# Fitting a minibinder to the strawberry allergen Fra a 1.07

A site that mixes oily side chains with charged ones poses a chemical problem: a binder must cover the nonpolar surface without stripping water from charges it cannot pair. The site considered here, on the major strawberry allergen Fra a 1.07, spreads that mixture mostly over helices and loops.

Structures and binding changes alike come from computational prediction, not from laboratory measurement.

Target sequence: MGVFTYETEFTSVIPPPRLYKAFVLDTDNLIPKIAPQAVKSTELVQGDGGVGTIKKIHLGEGSEYSYVKHQIDGLDKDNFVYNYSIIEGDAIGDKVEKISYEIKLVASPSGGSIIKSTSHYHCKGEVEIKEEHVKAGKERAAGLFKIIENYLLGNPDAYN

Starting binder: GRYTRAEVEQMFDEALEERGRLLDRADDPQEADSTLFYVALDYAELRFEADDSDVDLEEIDEFLEERLAEFRRRARAAIRRLRRR

The predicted pose of the binder on its target:
């Protein structure tokens, strides 16, 4: 059983306080609204939204029998930190036991945000993680940040 | 964006081709199912670009939804085959 760690960065023109409110604090309401084909709804199956909360995210029409469960591992509103784990569901597959993420938003010198992401793939047995799985995770995150950014640019009064 | 309707349609067809290549390389049902999530995000992005470009949303939605449905059928068939292996 091995743990494989990857670091990546994304950028956004949206400053950290506003992006954090949308992406982290209100994501369960925002994502089903702007991308219902990707996420149908989210429910809290344990906890109240703080650390230790387990969320069941019901995927949209794209995944008829699929859900994913996220566990919140850390929140720091003052430093724009959000840590969570994918503990169950389609994205984890049968080769990985869980994937944990450590995300921090920092102000970009040119305005906006740099989104720093560290992922840890906890693999089952002797299975080696494929480059395609890591790339898929990066693409998923990039897509979510892009649709949130588009929404915020088109709705200047939201999440200020 | 300032895109014509035809440009938005082409961008979605190109996105679906890329997601189709990922689907064709999938080794297990979860990899194949992930492509469904990606095309849902592609749909949301292209619909935003169409709206931002003043493209008629009723017309573009018909195109985008038809293509999405075709991809979903292909991906679900692939998932079923991979589950039987």
């Amino acid at each position: 059983m091995g743990v494989f760690t990857y670091e990546t960065e994304f950028t956004s023109v949206i400053p950290p306080p506003r992006l954090y409110k949308a992406f982290v604090l209100d994501t369960d309401n925002l994502i089903p609204k702007i991308a219902p084909q990707a996420v149908k709804s989210t429910e809290l199956v344990q906890g109240d939204g703080g650390v230790g909360t387990i969320k069941k995210i019901h995927l949209g029409e794209g995944s008829e029998y699929s859900y994913v469960k996220h566990q919140i591992d850390g929140l720091d509103k003052d430093n724009f930190v959000y840590n969570y784990s994918i503990i169950e569901g389609d994205a984890i597959g049968d080769k990985v036991e869980k994937i944990s993420y450590e995300i921090k938003l920092v102000a970009s010198p040119s305005g906006g945000s740099i989104i720093k992401s560290t992922s840890h793939y906890h693999c089952k047995g002797e299975v080696e993680i494929k480059e395609e799985h890591v790339k898929a995770g990066k693409e998923r995150a990039a897509g979510l940040f892009k649709i949130i950014e588009n929404y915020l640019l088109g709705n200047p009064d939201a999440y200020n | 964006g300032r895109y014509t309707r035809a440009e938005v349609e082409q961008m979605f067809d190109e996105a679906l081709e890329e997601r189709g290549r990922l689907l064709d390389r999938a080794d297990d049902p979860q990899e194949a199912d992930s492509t469904l999530f990606y095309v849902a995000l592609d749909y949301a992005e292209l619909r935003f670009e169409a709206d931002d470009s003043d493209v008629d949303l009723e017309e573009i939605d018909e195109f985008l939804e038809e293509r999405l449905a075709e991809f979903r059928r292909r991906a679900r068939a692939a998932i079923r085959r991979l589950r039987r292996r």

The binder has 85 residues and meets the target mainly through helix 2, flanked by helices 1 and 3. Substitutions always refer to the binder. Each variant is compared with the reference, the best design so far, which is initially the starting binder.

## Along helix 2

What do Q30R and E31R do together? Early in the binder's helix 2, Gln30 rests against target Gly93, while Glu31 only grazes target Lys130.

Result: The pair is predicted to be neutral, and the reference stands. Arg30 hydrogen-bonds to the backbone of target Tyr65 and Tyr67, and Arg31 to target His133. Losses elsewhere, including binder Asp27's salt bridge to target Lys130, may offset these gains.

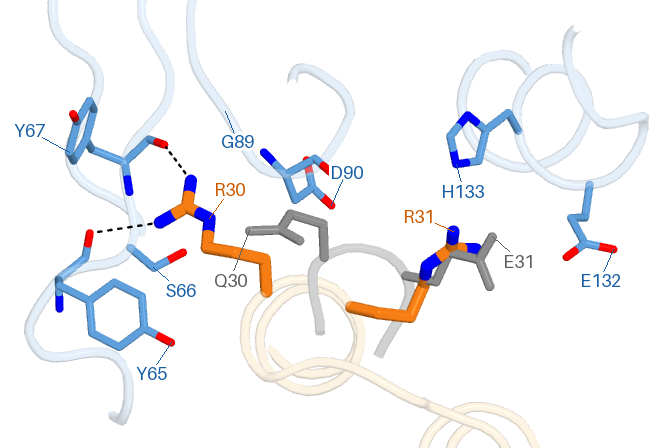
Q30R and E31R near target Tyr65, Tyr67 and His133, with old side chains gray, new ones orange and target residues blue. Each close-up shows one of several predicted models, with close polar atoms joined by dashes; only those that persist from model to model count as bonds in the text.

How does A40N fare? The binder's small Ala40, midway along the helix, lies against target Gln37 and Ala38.

Result: Predicted affinity decreases. Asn40 adds a hydrogen bond to the backbone of target Gln37, but binder Phe37 loses touch with target Leu144. The larger, polar side chain may disturb a close fit.

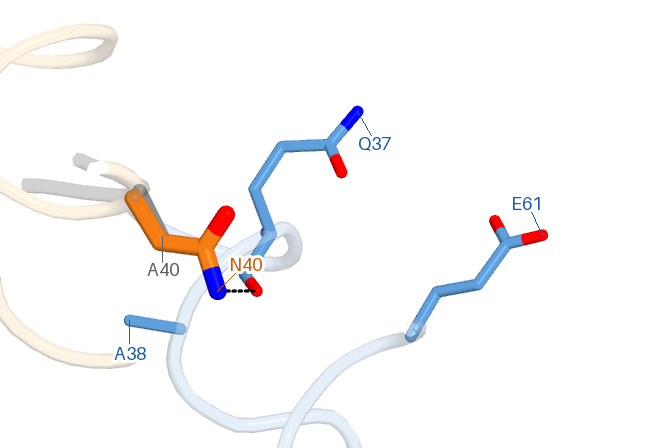
A40N beside target Gln37, Ala38 and Glu61.

What about F37Y, which adds one hydroxyl? Binder Phe37 sits among target Ala38, Arg140 and Leu144.

Result: The variant is probably inferior by the score, so Phe37 stays. Tyr37 still meets target Ala38 and Arg140 but no longer Leu144, suggesting that a hydroxyl suits this largely nonpolar spot poorly.

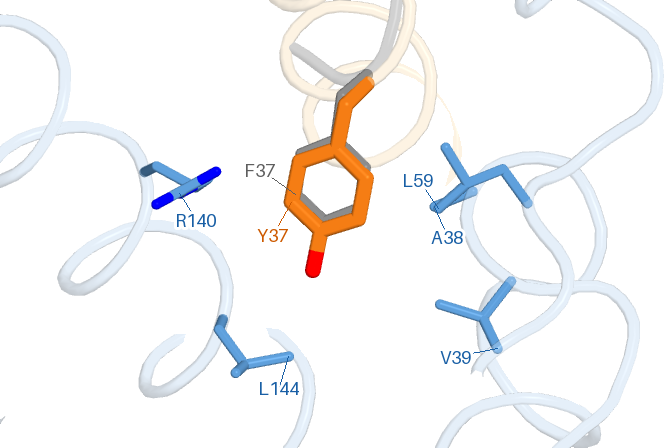
F37Y among target Ala38, Val39, Leu59, Arg140 and Leu144.

What follows from D33Y with F48N? Binder Asp33 hydrogen-bonds to target Ser63, and Phe48, at the helix's far end, leans on target Asn150.

Result: The pair is predicted to be beneficial and becomes the reference. Tyr33 lies against target Asp90, Asn48 just brushes target Asn150, and binder Asp28 and Glu31 gain polar contacts with target His133 and Lys130, respectively. The helix may seat better, though neither substitution can be credited alone.

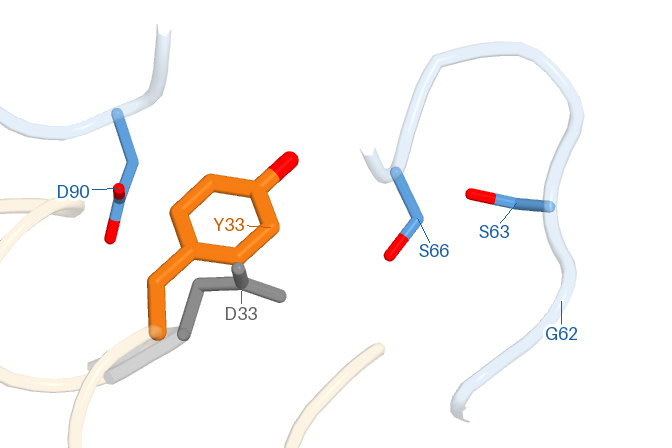
D33Y with target Gly62, Ser63, Ser66 and Asp90.

What happens with Y38R and R76N? Binder Tyr38 covers target Ala136 and Glu139, while Arg76 on helix 3 holds target Glu61 through a salt bridge and a hydrogen bond to its backbone.

Result: The pair is predicted to destabilize the complex severely, and no reliable binding arrangement emerges. Placing Arg38 near target Arg140 while removing a salt bridge could be costly, but there are no trustworthy contacts to confirm this.

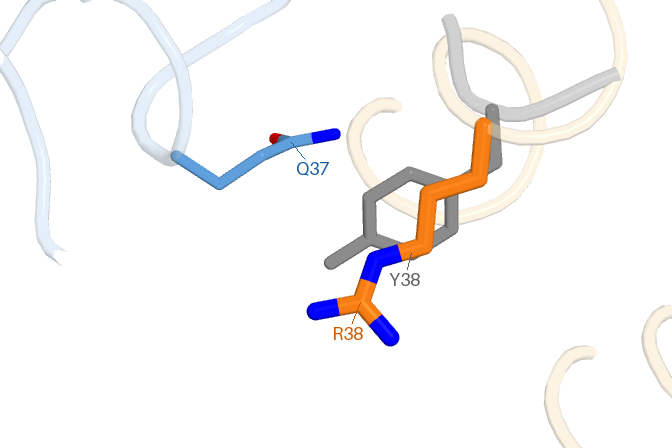
Y38R with target Gln37, the old binder overlaid on the new pose.

## The ends of helix 2 and their neighbors

What does E31L do? Binder Glu31 now forms a salt bridge with target Lys130 and a hydrogen bond with target His133.

Result: Predicted affinity is essentially unchanged, and Glu31 stays. Leu31 rests against target Glu132 and His133, perhaps trading exposed polar contacts for packing of similar value.

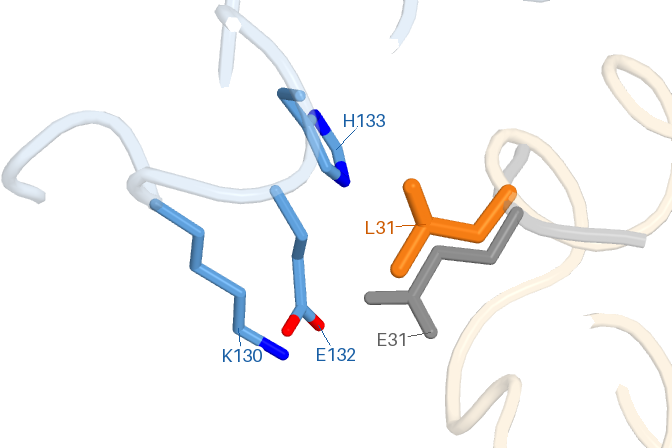
E31L beside target Lys130, Glu132 and His133.

How does N48Q, one methylene longer, compare? Binder Asn48 makes only glancing contact with target Asn150.

Result: The substitution is predicted to improve binding and is carried forward. Gln48 nestles against target Ile147 and Asn150, hydrogen-bonding to the former's backbone and to the latter. The extra length likely brings the amide within reach of both.

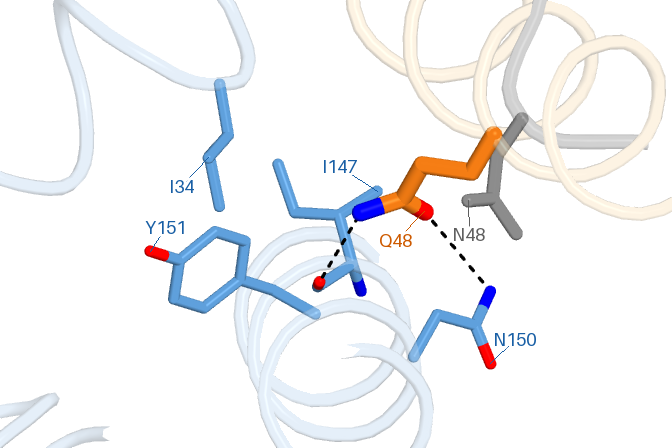
N48Q with target Ile34, Ile147, Asn150 and Tyr151.

What comes of combining E31L, Y43R and R76K? Binder Glu31 pairs with target Lys130, Tyr43 lies on target Gln37, and Arg76 pairs with target Glu61.

Result: The combination is predicted to be deleterious. Leu31 touches target Glu132 and His133, Arg43 stays on target Gln37, and Lys76 scarcely reaches target Glu61. Losing both salt bridges together may be the cost, although the individual effects are not separated.

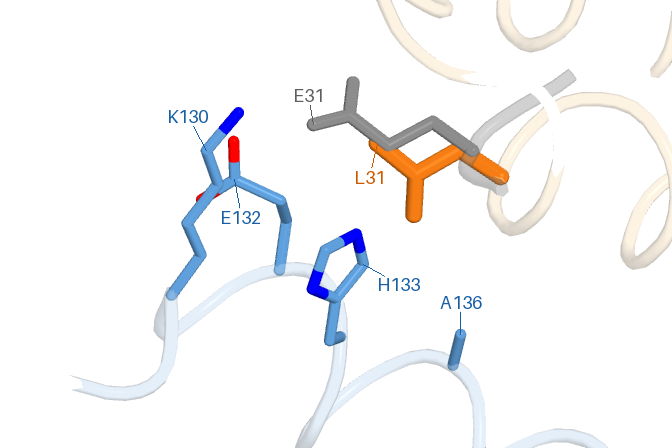
E31L near target Lys130, Glu132, His133 and Ala136.

And Q30V, Y38L and Y43R together? Binder Gln30 touches target Ala91 and hydrogen-bonds to His133, Tyr38 spans target Ala136, Glu139 and Arg140, and Tyr43 meets target Gln37.

Result: Predicted affinity increases, and all three enter the reference. Val30 keeps contact with target Ala91 and His133, Leu38 fits against target Glu139 and Arg140, and Arg43 hydrogen-bonds to target Gln37. Binder Phe37 now also reaches target Val39 and Leu59, so the set may let the center settle more snugly.

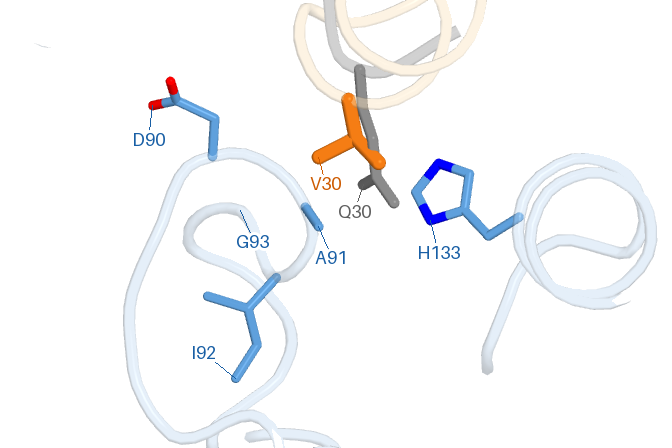
Q30V with target Asp90, Ala91, Gly93 and His133.

What is the effect of R43Y with E45Y? Binder Arg43 hydrogen-bonds to target Gln37, whereas Glu45 only skims target Lys146, Ile147 and Asn150.

Result: The variant is level with the reference by the score and is not kept. Tyr43 touches target Gln37 without a hydrogen bond, and Tyr45 lies along target Lys146. The added packing may balance the lost bond, or both may matter little.

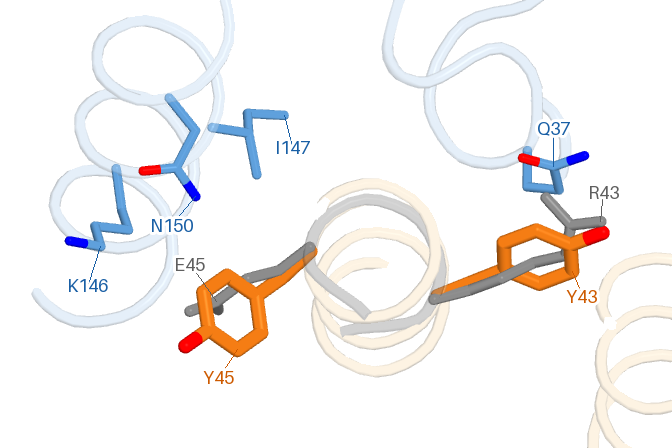
E45Y and R43Y with target Gln37, Lys146, Ile147 and Asn150.

## The rim of the interface

How do V30Y and E65N fare? Binder Val30 contacts target Ala91 and His133, and Glu65 on helix 3 grazes target Gln37.

Result: The pair is predicted to be neutral, leaving the reference in place. The binder shifts, and Tyr30 reaches target Ile86, Ile99 and Tyr121 and hydrogen-bonds to target Tyr101 and Arg140, while Asn65 remains marginal. Binder Asp28 and Glu31 lose their salt bridges to target Lys130, possibly cancelling the gain.

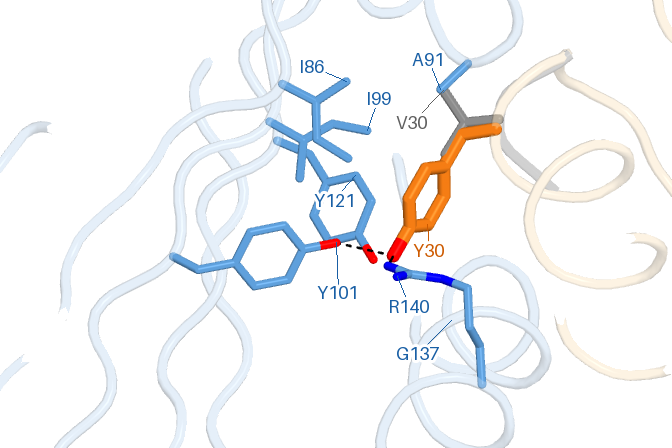
V30Y among target Ile86, Ile99, Tyr101, Tyr121 and Arg140, the old binder overlaid on the new pose.

What does R76K do alone? Binder Arg76 forms a salt bridge with target Glu61.

Result: Predicted affinity holds steady, and Arg76 is retained. Lys76 instead rests on target Gly62, which suggests that this salt bridge is dispensable by itself.

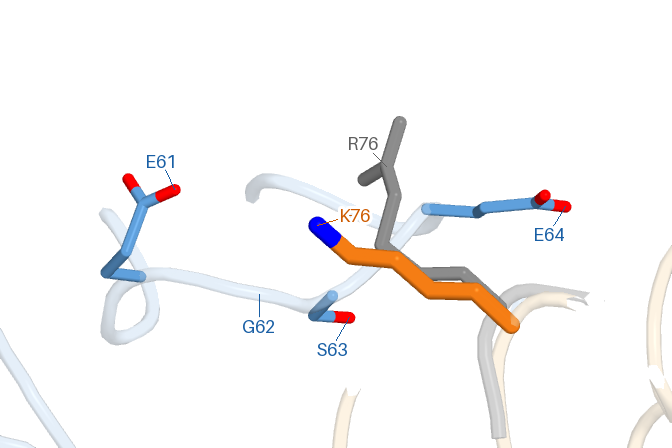
R76K beside target Glu61, Gly62, Ser63 and Glu64.

What about E31Y? Binder Glu31 pairs with target Lys130 and touches His133, but also sits near the target's like-charged Glu132.

Result: The substitution is predicted to impair binding. Tyr31 contacts target Glu132, His133 and Ala136, while the Lys130 pairing disappears, as does binder Arg83's salt bridge to target Asp90. Since leucine and arginine can be tolerated here in earlier backgrounds, the rigid ring may matter more than the lost charge.

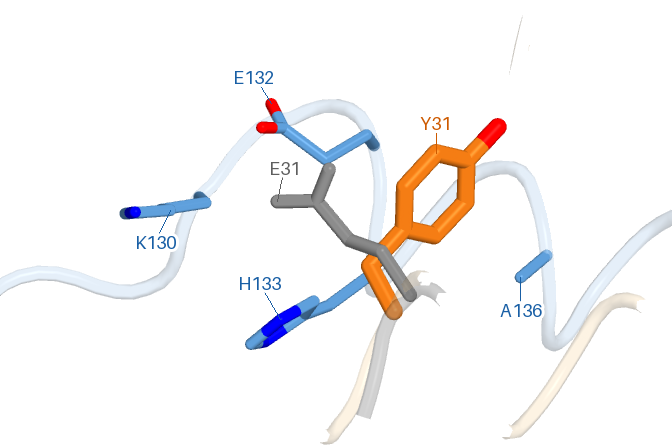
E31Y with target Lys130, Glu132, His133 and Ala136.

How do E31D, E45W and Q48L behave together? Binder Glu31 pairs with target Lys130, Glu45 lightly touches the target helix around Lys146, and Gln48 hydrogen-bonds to target Ile147 and Asn150.

Result: This variant is inferior by the score. Asp31 keeps the salt bridge, and Trp45 and Leu48 both cover target Ile147 and Asn150. Leucine cannot make glutamine's hydrogen bonds, a plausible cause that this variant does not isolate.

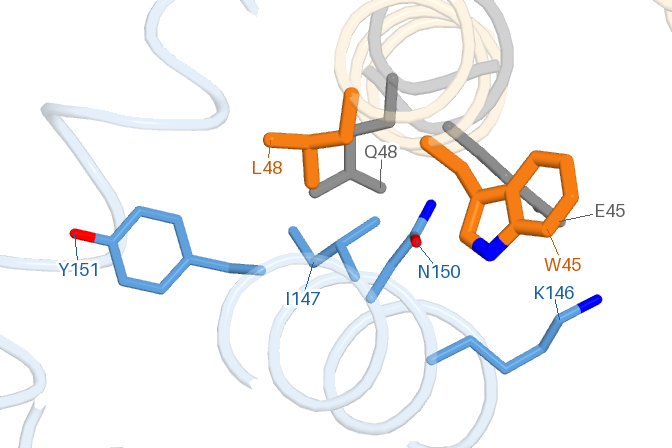
Q48L and E45W against target Lys146, Ile147, Asn150 and Tyr151.

What follows from D28R, R72S and R83Y? Asp28, in a binder loop, engages target Lys130 and His133. On helix 3, Arg72 hydrogen-bonds to the backbone of target Gln37 and Gly60, and Arg83 pairs with target Asp90.

Result: Predicted affinity decreases sharply, and the binder cannot be placed with confidence. Reversing a charge beside target Lys130 while removing other polar anchors may be too much at once.

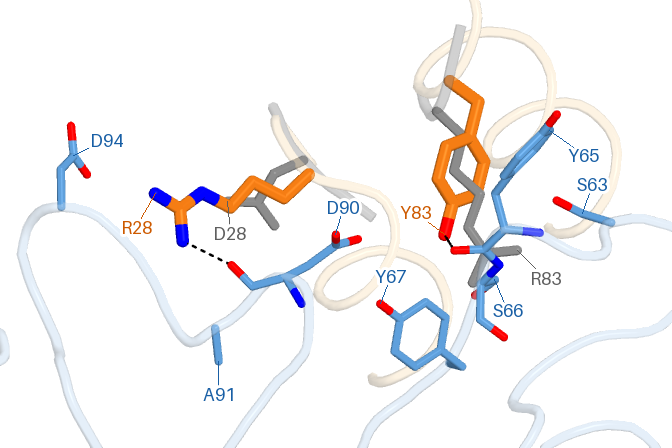
R83Y and D28R with target Tyr65, Tyr67, Asp90 and Asp94, the old binder overlaid on the new pose.

## The face of helix 2 and its flanking helices

What do V30M and L41Q do? Binder Val30 meets target Ala91 and His133, while Leu41 lies over target Arg140, Gly143 and Leu144.

Result: The pair is predicted to be strongly deleterious, leaving no dependable pose. Position 30 accepts varied side chains elsewhere, so suspicion falls on burying a polar amide at 41, though that substitution is not tested alone.

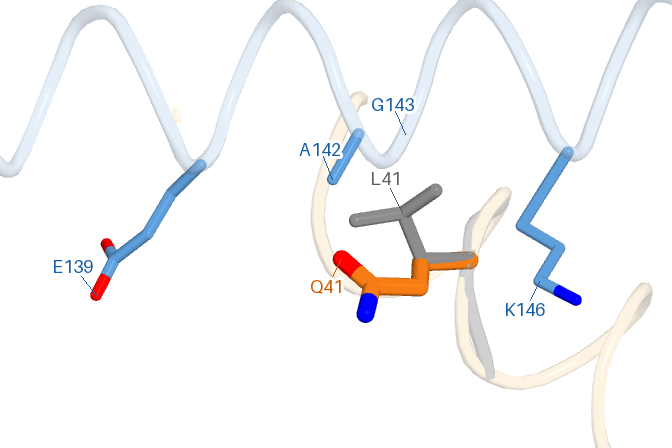
L41Q near target Glu139, Ala142, Gly143 and Lys146, the old binder overlaid on the new pose.

How does the set Y33N, E45L and R76K compare? Binder Tyr33 rests on target Asp90, Glu45 skims target Lys146, and Arg76 pairs with target Glu61.

Result: The set is predicted to be neutral and is not adopted. Asn33 hydrogen-bonds to target Asp90, Leu45 meets target Lys146 and Ile147, and Lys76 has no lasting partner. Binder Arg72 picks up a salt bridge to target Glu61, which may compensate.

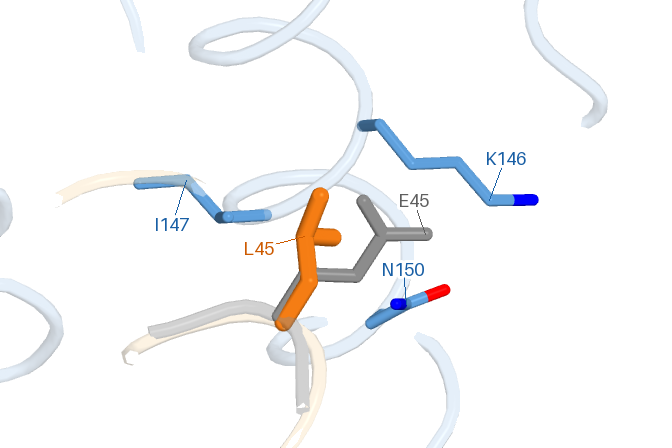
E45L beside target Lys146, Ile147 and Asn150.

What happens when V30Q restores the starting residue? Binder Val30 sits against target Ala91 and His133.

Result: The two designs are comparable by the score, so Val30 stays. Gln30 moves onto target Gly93, implying that valine's particular contacts are not essential.

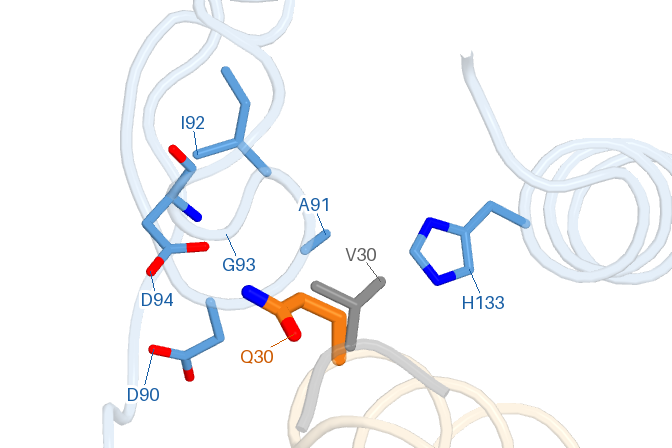
V30Q with target Ala91, Gly93 and His133.

What does Q10R change? Binder Gln10, on helix 1, has no persistent contact with the target.

Result: Predicted affinity stays about the same, as does the reference. Arg10 also finds no partner, probably because it lies away from the interface.

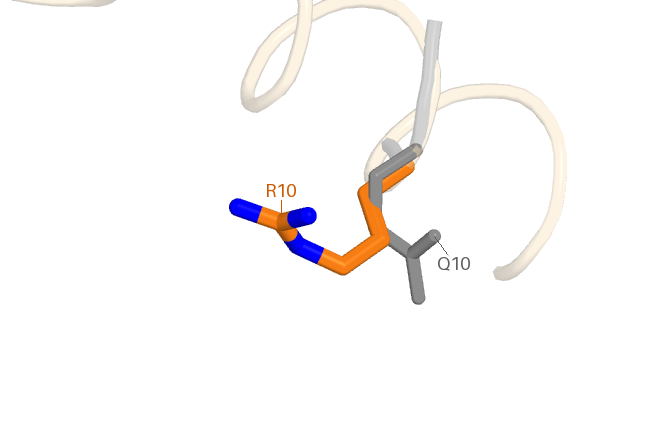
Q10R, with no target residue near enough to draw.

## The interface as a whole

The best design carries Q30V, D33Y, Y38L, Y43R and F48Q relative to the start. It is far superior by the score, and its interface is predicted with confidence.

Final binder: GRYTRAEVEQMFDEALEERGRLLDRADDPVEAYSTLFLVALDRAELRQEADDSDVDLEEIDEFLEERLAEFRRRARAAIRRLRRR

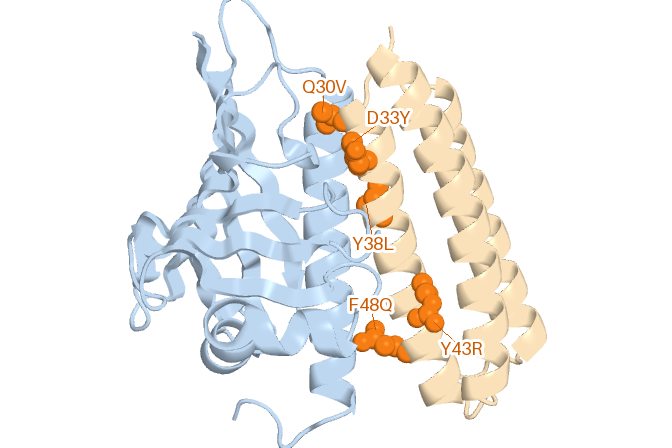
The final complex, with the target pale blue, the binder pale orange and side chains that differ from the start as orange spheres.

The predictions favor a helix with a closely fitting nonpolar center. Binder Phe37 sits among target Ala38, Val39, Leu59 and Leu144, Leu41 covers target Gly143 and Leu144, and small Ala40 fits against target Gln37 and Ala38. Leu38 and Arg43 belong to a favored combination, though their separate contributions are unresolved.

Around that center, the predictions favor polar side chains with enough reach. The clearest case is binder Gln48, which outperforms asparagine and hydrogen-bonds to target Ile147 and Asn150. Acidic binder residues at 28 and 31 face target Lys130, while the arginines of helix 3 meet the target's backbone, Glu61 and Asp90. Binder positions 10, 30, 33 and 45 appear more permissive.

The predictions argue against asparagine at binder position 40, tyrosine at 31 and probably a hydroxyl at 37. With less certainty, because the substitutions come in groups, they also discourage a polar residue at 41, arginine at 38, leucine at 48 and removing several polar anchors at once.